# Working through mutations in a nanobody against a DUF1844 protein

The starting design is a nanobody that rests all three binding loops (CDRs) on a largely helical surface of its target, a DUF1844 domain-containing protein from Verrucomicrobiaceae.

Target: MMDNDPRFADFVILQAQNAGMFLGQVPNPVSGQPEIRIEAARSVLDSLEMLENKTTGNRTPEEDKLLQTALLNLRSLYSEVEARKPPGES

Starting nanobody: EVQLQASGGGFVQPGGSLRLSCAASGSLDGVLFVGWFRQAPGKEREFVSAIPNAGSTLSYYADSVKGRFTISRDNSKNTVYLQMNSLRAEDTATYYCAPNNFPGSVATVKYWGQGTQVTVSS

Folding the sequences together gives this model.
């Protein structure tokens, strides 16, 4: 029987929060202002996808739901932010 | 699709305590956090607290409530609680619970249920 590991959940949640910050969803805690860093957000998303691949078959149902939820939410948000390309590009 | 219903509000004197409940009437699949928010008359809705929808050690609080409010979850009842201690007049508001993906952000909440009124007599 496999038990939940709160460190797994904590890691996924912290990465999702970092990506949300890079995607302008919360103010940067240092500057107090939202700021978009799309490349940094991409890097976090890539890391979570790597984690998904490397932990295949080794997550509890709760851990899997959390990871899949984070990936779904971040992919959707990333696409939305990416679609708002900077004005003046031409 | 999940519906979250806040309850447990009431009238309380300054320094008093209340416990709010947030009951889910559907699946919390797709939800990272259950968040508490509040809106005082004439003010914008603001973030209060959030708890992960997972076995995590993390919980989030607005600075104005840290040390006075405690968020918790009872998985057997599919219910999130907000224990509010050392209440102040400034805590008077309608309190809402909602699915939340980014604690600290009101704008990312897609659906609001009904709220519960907390009144702290001056």
């Amino acid at each position: 029987m496999m038990d939940n590991d709160p460190r797994f959940a904590d890691f996924v949640i912290l990465q999702a929060q970092n990506a949300g910050m890079f995607l302008g969803q919360v103010p940067n805690p240092v500057s107090g202002q939202p700021e978009i860093r799309i490349e940094a957000a991409r890097s976090v998303l890539d890391s979570l996808e790597m984690l998904e691949n490397k932990t295949t078959g080794n997550r509890t149902p709760e851990e899997d739901k959390l990871l899949q939820t984070a990936l779904l939410n971040l992919r959707s948000l990333y696409s939305e932010v990416e679609a708002r390309k900077p004005p003046g590009e031409s | 699709e999940v519906q979250l219903q806040a309850s447990g509000g009431g009238f309380v004197q300054p320094g008093g305590s209340l416990r709010l409940s947030c009951a889910a009437s559907g699946s919390l699949d797709g939800v990272l956090f259950v968040g508490w928010f509040r809106q005082a008359p004439g003010k914008e809705r603001e973030f209060v607290s959030a708890i992960p929808n997972a076995g995590s050690t993390l919980s989030y609080y607005a600075d104005s409530v840290k040390g006075r409010f405690t968020i918790s979850r009872d998985n057997s009842k599919n219910t999130v609680y907000l224990q509010m201690n050392s209440l102040r007049a400034e805590d008077t508001a309608t309190y809402y619970c909602a699915p939340n993906n980014f604690p600290g952000s009101v704008a990312t909440v897609k659906y609001w249920g009904q709220g519960t009124q907390v009144t702290v007599s001056s």

Numbering runs sequentially along each chain. CDR1 reaches target Lys65 and Thr69, CDR2 covers Asp10 and Ile13, and CDR3 lies near Gln17 and Gln25. All structures and mutation effects here are computed, not measured. Each variant alters the incumbent, the best nanobody so far.

## Asp29Gln

Asp29 in CDR1 forms a salt bridge with target Lys65. Would you expect glutamine here to help engagement?

No, it should hinder it greatly. Gln29 finds no lasting contact, and some CDR2 contacts disappear. A neutral amide probably cannot replace the charge pairing.

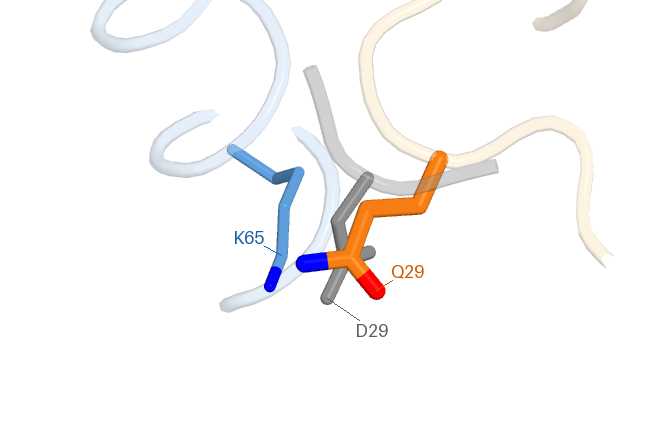
Asp29Gln beside target Lys65, with the old side chain gray, the new one orange and target residues blue. In every panel, a dashed line is a polar contact in that particular model; the text goes by what most predictions agree on, which may be fewer bonds.

## Ser105Asn

Ser105 in CDR3 hydrogen-bonds to the backbone of target Gln25. Is it true that asparagine would leave binding unaffected?

No, predicted binding rises, and this variant becomes the incumbent. Asn105 keeps the bond, perhaps with better geometry, though the contacts do not explain the gain.

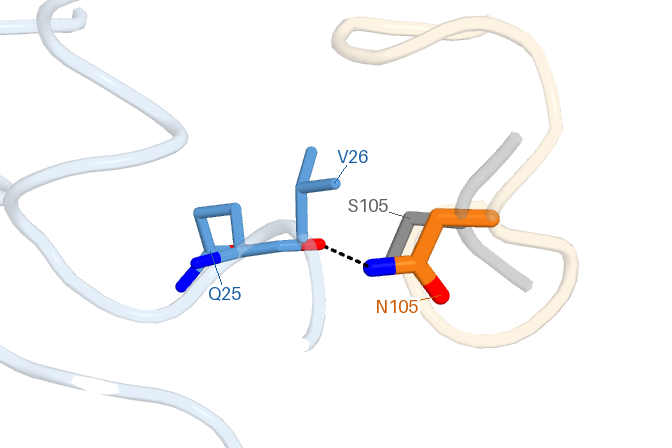
Ser105Asn with target Gln25 and Val26.

## Phe33Tyr and Ser56Lys

Phe33 in CDR1 rests against target Ile13 and Gln17, while Ser56 in CDR2 hydrogen-bonds to target Asp10. Is binding preserved, improved or reduced?

Predicted binding is sharply reduced, and no reliable pose emerges. Either the added hydroxyl or the long lysine might crowd the interface.

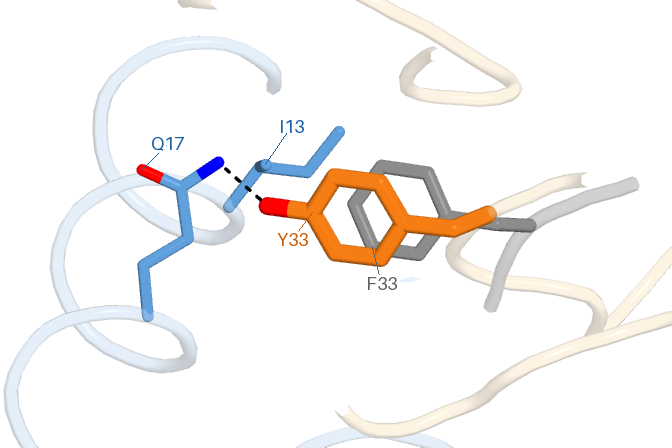
Phe33Tyr with target Ile13 and Gln17.

## Gly55Arg and Leu58Ala

In CDR2, Gly55 makes a backbone hydrogen bond to target Glu62, and Leu58 covers target Asp10, Ile13 and Leu14. True or false: these mutations weaken binding.

True, the prediction is weaker. Arg55 keeps the bond and leans on target Asn4 and Glu62, but Ala58 only grazes Asp10. Lost hydrophobic packing may outweigh the additions.

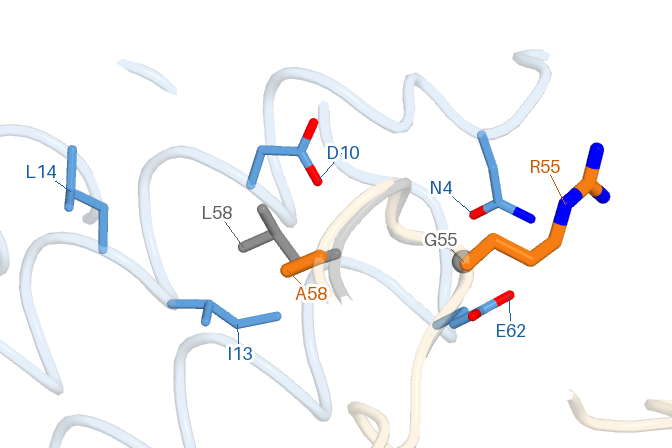
Gly55Arg and Leu58Ala with target Asn4, Asp10, Ile13, Leu14 and Glu62.

## Asn101Gln

Asn101 in CDR3 makes a backbone hydrogen bond to target Gln17. Does glutamine make the nanobody less sticky?

No, it is predicted to be about as sticky, and the incumbent stays. Gln101 touches and hydrogen-bonds to target Asn73 instead, apparently an even trade.

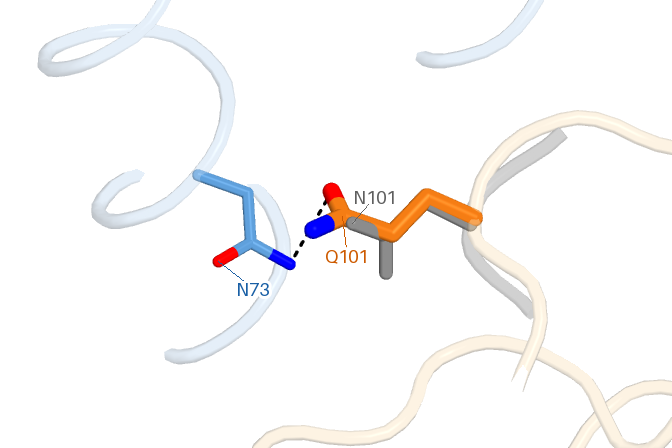
Asn101Gln with target Asn73.

## Pro52Thr

Pro52 in CDR2 lies against target Ile13. With threonine, is binding stronger or weaker?

Much weaker, by prediction. Thr52 still meets Ile13, but binder Thr57 stops packing against target Asp10. Proline's rigid ring may hold the loop in shape.

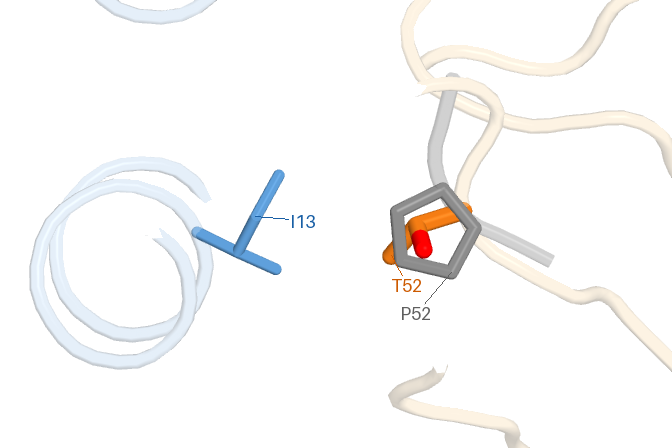
Pro52Thr with target Ile13.

## Leu58Ile and Phe102Leu

Leu58 covers target Asp10, Ile13 and Leu14, while Phe102 in CDR3 contacts target Gly20, Gln25 and Leu77. Would you expect these mutations to help?

No, they should hinder engagement badly. Ile58 loses Ile13 and Leu102 loses Leu77. Both remain hydrophobic, so shape and reach probably matter, though their effects cannot be separated.

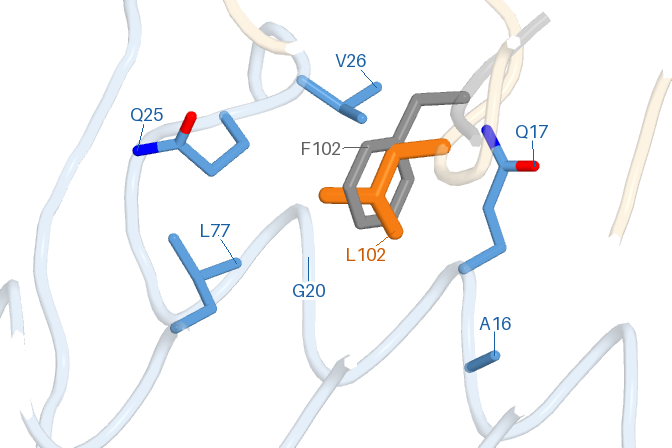
Phe102Leu with target Ala16, Gln17, Gly20, Gln25, Val26 and Leu77.

## Ser56Gln

Ser56 hydrogen-bonds to target Asp10. Would glutamine leave binding unaffected?

No, predicted binding drops steeply. Gln56 lies against target Pro6 instead, and binder Thr57 loses its backbone bond and packing with Asp10. The longer side chain seems to unsettle this polar cluster.

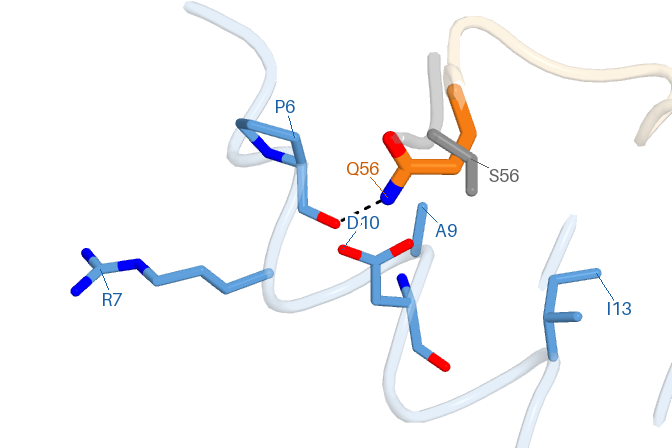
Ser56Gln with target Pro6, Arg7, Ala9, Asp10 and Ile13.

## Asp29Glu and Pro52Met

Asp29 pairs with target Lys65, and Pro52 touches target Ile13. Do these mutations preserve, improve or reduce binding?

They greatly reduce predicted binding, leaving no trustworthy pose. Glutamate keeps the charge, so losing proline is a plausible cause, but the longer acid may also contribute.

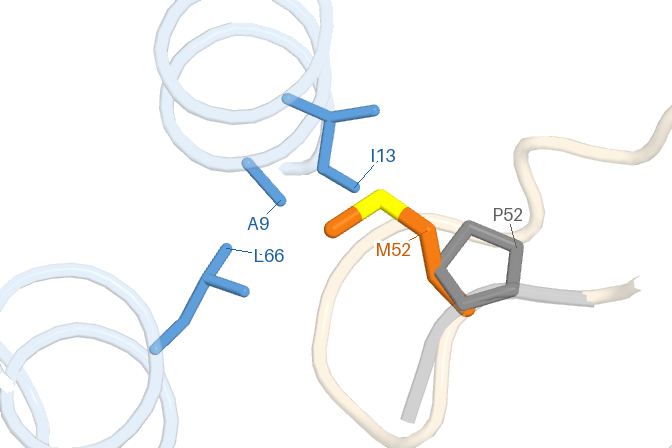
Pro52Met, overlaid on the incumbent's pose, with target Ala9, Ile13 and Leu66.

## Ser56Asp and Phe102Arg

Ser56 bonds to target Asp10, and Phe102 sits against target Gly20, Gln25 and Leu77. True or false: this variant binds more weakly.

True, it is predicted to be far weaker and has no dependable placement. Asp56 could repel Asp10, while Arg102 would bring charge to a partly hydrophobic patch.

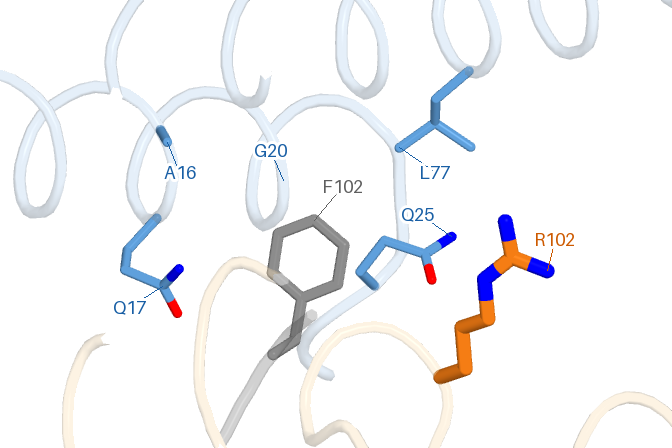
Phe102Arg, overlaid on the incumbent's pose, with target Ala16, Gln17, Gly20, Gln25 and Leu77.

## Gly55Ser and Thr108Gly

Gly55 bonds through its backbone to target Glu62, and Thr108 in CDR3 just brushes target Gln25. Does this variant become less sticky?

No, it is modelled as stickier and becomes the incumbent. Ser55 adds hydrogen bonds to target Asn4 and Glu62, and binder Lys77 gains a salt bridge with Glu62. Gly108 makes no sustained contact. The new polar links may explain the gain, but neither mutation is tested alone.

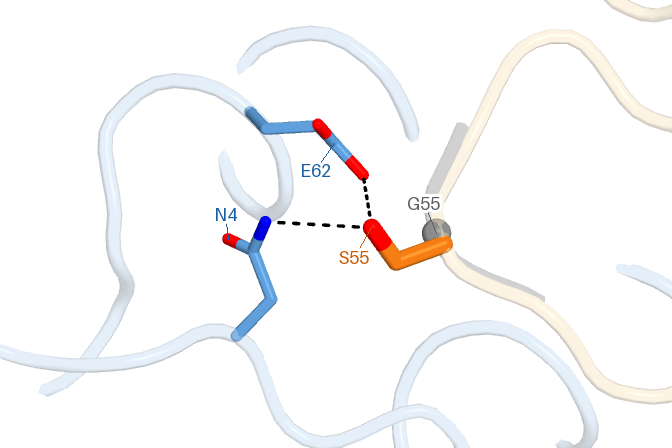
Gly55Ser with target Asn4 and Glu62.

## Asn101Gln on the updated incumbent

Asn101 now only skims target Gln17 and Asn73. Is binding stronger or weaker with glutamine?

Neither: the prediction is about equal, so asparagine stays. Gln101 again bonds to Asn73, suggesting that an extra hydrogen bond need not add affinity.

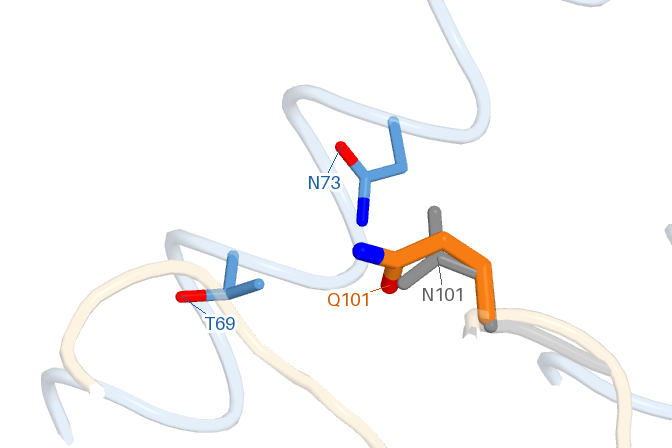
Asn101Gln with target Thr69 and Asn73.

## Phe33Ile and Ser56Ala

Phe33 contacts target Ile13 and Gln17, and Ser56 bonds to target Asp10. Should these smaller side chains help engagement?

No, they should hinder it severely, and the pose becomes uncertain. Removing the aromatic ring, the hydroxyl or both could be responsible.

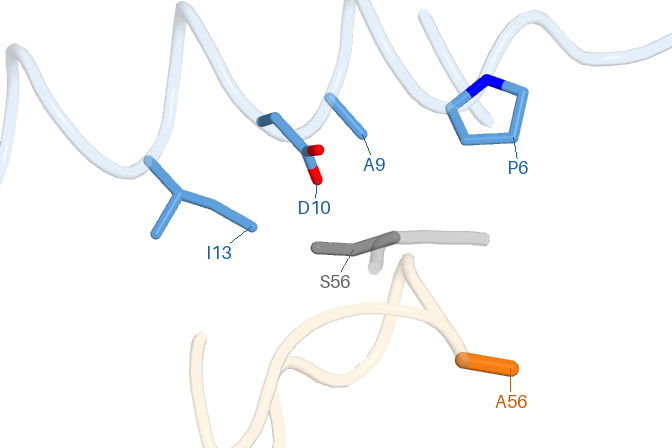
Ser56Ala, overlaid on the incumbent's pose, with target Pro6, Ala9, Asp10 and Ile13.

## Leu58Lys

Leu58 spans target Asp10, Ile13 and Leu14. Is it true that lysine would leave binding unaffected?

No, predicted binding drops. Lys58 touches only Asp10, forming no salt bridge, and binder Lys77 loses its bridge to target Glu62. Covering the hydrophobic pair seems more valuable than placing a positive charge near the acid.

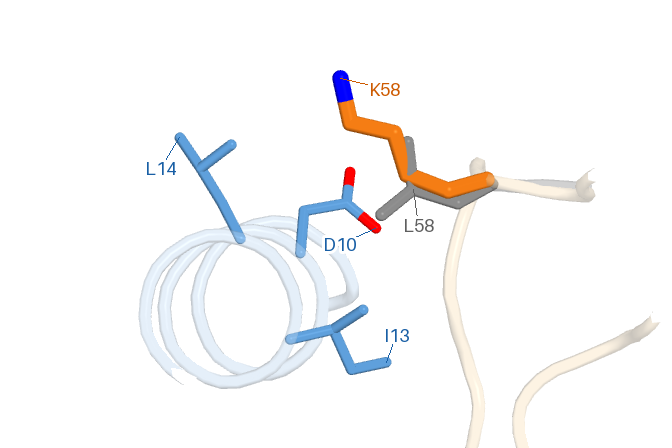
Leu58Lys with target Asp10, Ile13 and Leu14.

## Ser55Met and Leu58Lys

Ser55 hydrogen-bonds to target Asn4 and Glu62, while Leu58 covers target Asp10, Ile13 and Leu14. Is binding preserved, improved or reduced?

Predicted binding is greatly reduced. Lys58 again meets only Asp10. Met55 keeps the backbone bond and Asn4 packing but lacks serine's side-chain bonds, which may explain the larger loss than with Leu58Lys alone.

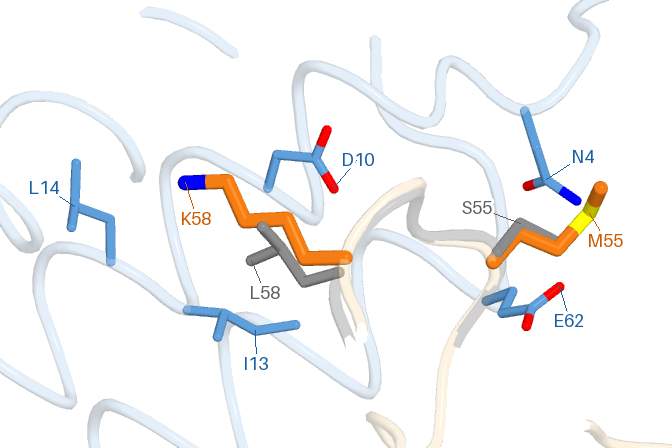
Ser55Met and Leu58Lys with target Asn4, Asp10, Ile13, Leu14 and Glu62.

## Pro103Ala

Pro103 in CDR3 rests on target Gln17. True or false: alanine weakens binding.

False, predicted binding strengthens, making this the incumbent. Ala103 forms a backbone hydrogen bond to Gln17, binder Phe102 gains target Ala16 and Gln17, and framework Tyr60 also reaches Gln17. Removing the ring frees a backbone NH and may let the loop settle closer.

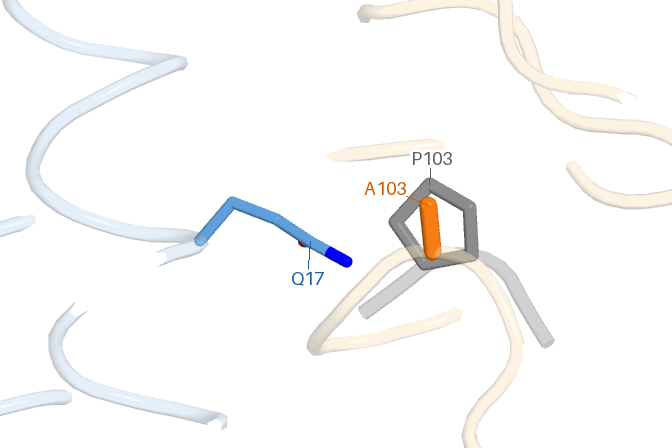
Pro103Ala with target Gln17.

## Leu58Lys alongside Ala103

Leu58 still covers target Asp10, Ile13 and Leu14. Does lysine make this incumbent less sticky?

Yes, it is predicted to be less sticky. Lys58 again abandons Ile13 and Leu14, and hydrogen bonds gained in CDR3 apparently cannot compensate.

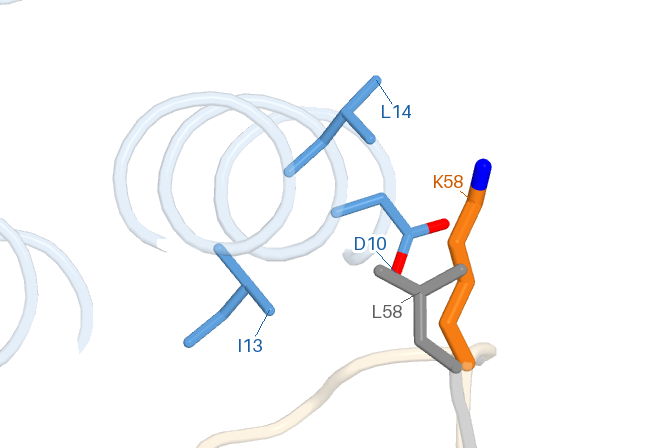
Leu58Lys with target Asp10, Ile13 and Leu14.

## Ala103Gly

Ala103 bonds through its backbone to target Gln17. Is binding stronger or weaker with glycine?

Far weaker, the prediction says. Gly103 hardly reaches Gln17, and binder Phe102 loses that contact. Glycine also has a backbone NH, so its flexibility is a likelier culprit.

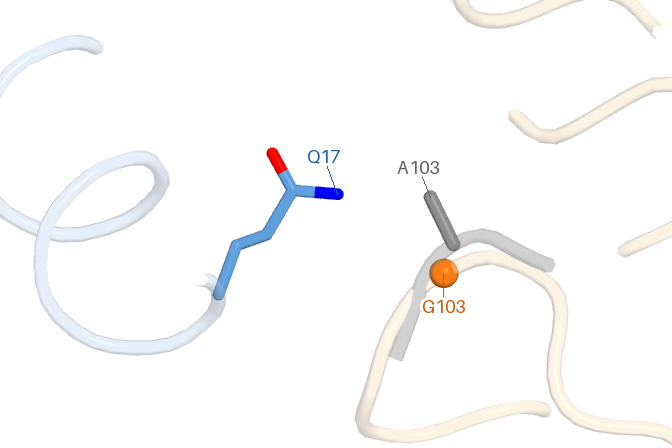
Ala103Gly with target Gln17.

## Ala103Pro and Asn105Ser

Ala103 bonds to target Gln17, while Asn105 touches and hydrogen-bonds to target Gln25. Would you expect restoring the starting residues to help?

No, it should hinder engagement. Ser105 bonds to Gln25's backbone, but Pro103 merely rests on Gln17, and binder Phe102 loses target Ala16 and Gln17. This fits the earlier single mutations at both positions.

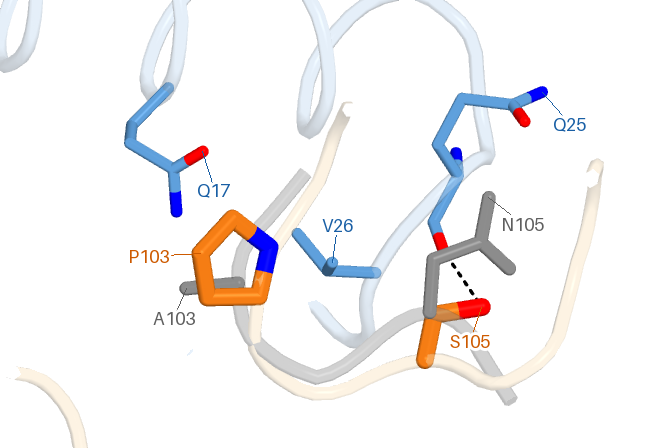
Ala103Pro and Asn105Ser with target Gln17, Gln25 and Val26.

## What this target wants

The best design carries Gly55Ser, Pro103Ala, Ser105Asn and Thr108Gly. Its modelled interface is confident, and its predicted binding is far better than the starting design's.

Final nanobody: EVQLQASGGGFVQPGGSLRLSCAASGSLDGVLFVGWFRQAPGKEREFVSAIPNASSTLSYYADSVKGRFTISRDNSKNTVYLQMNSLRAEDTATYYCAPNNFAGNVAGVKYWGQGTQVTVSS

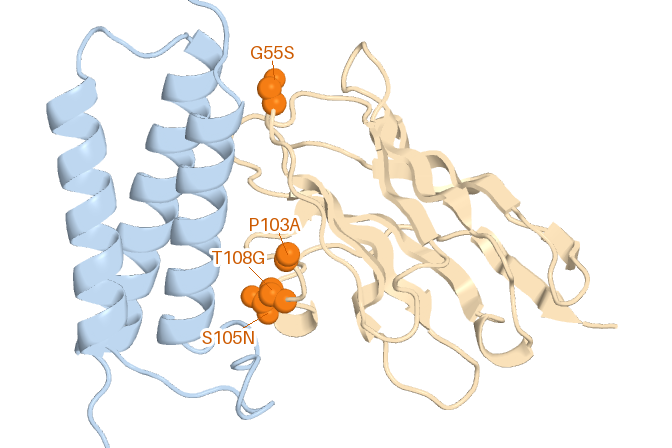
The final complex, with the target pale blue, the binder pale orange and changed side chains as orange spheres.

The predictions favor an acid at binder position 29 facing target Lys65, and the small hydroxyl residues Ser56 and Thr57 at target Asp10. They favor Pro52 and Leu58 over target Ile13, with the leucine also covering Leu14. Aromatic Phe33 and Phe102 look worth keeping, although both change only in double mutants.

In CDR3, they favor alanine at 103 for its backbone bond to target Gln17, and asparagine at 105 beside target Gln25. Position 101 accepts either amide. Serine at 55 is favored together with Gly108, though the final model shows it only packing against target Asn4.

The predictions argue against neutralizing Asp29, replacing Pro52, lengthening Ser56, putting charge at 58 or loosening position 103 with glycine.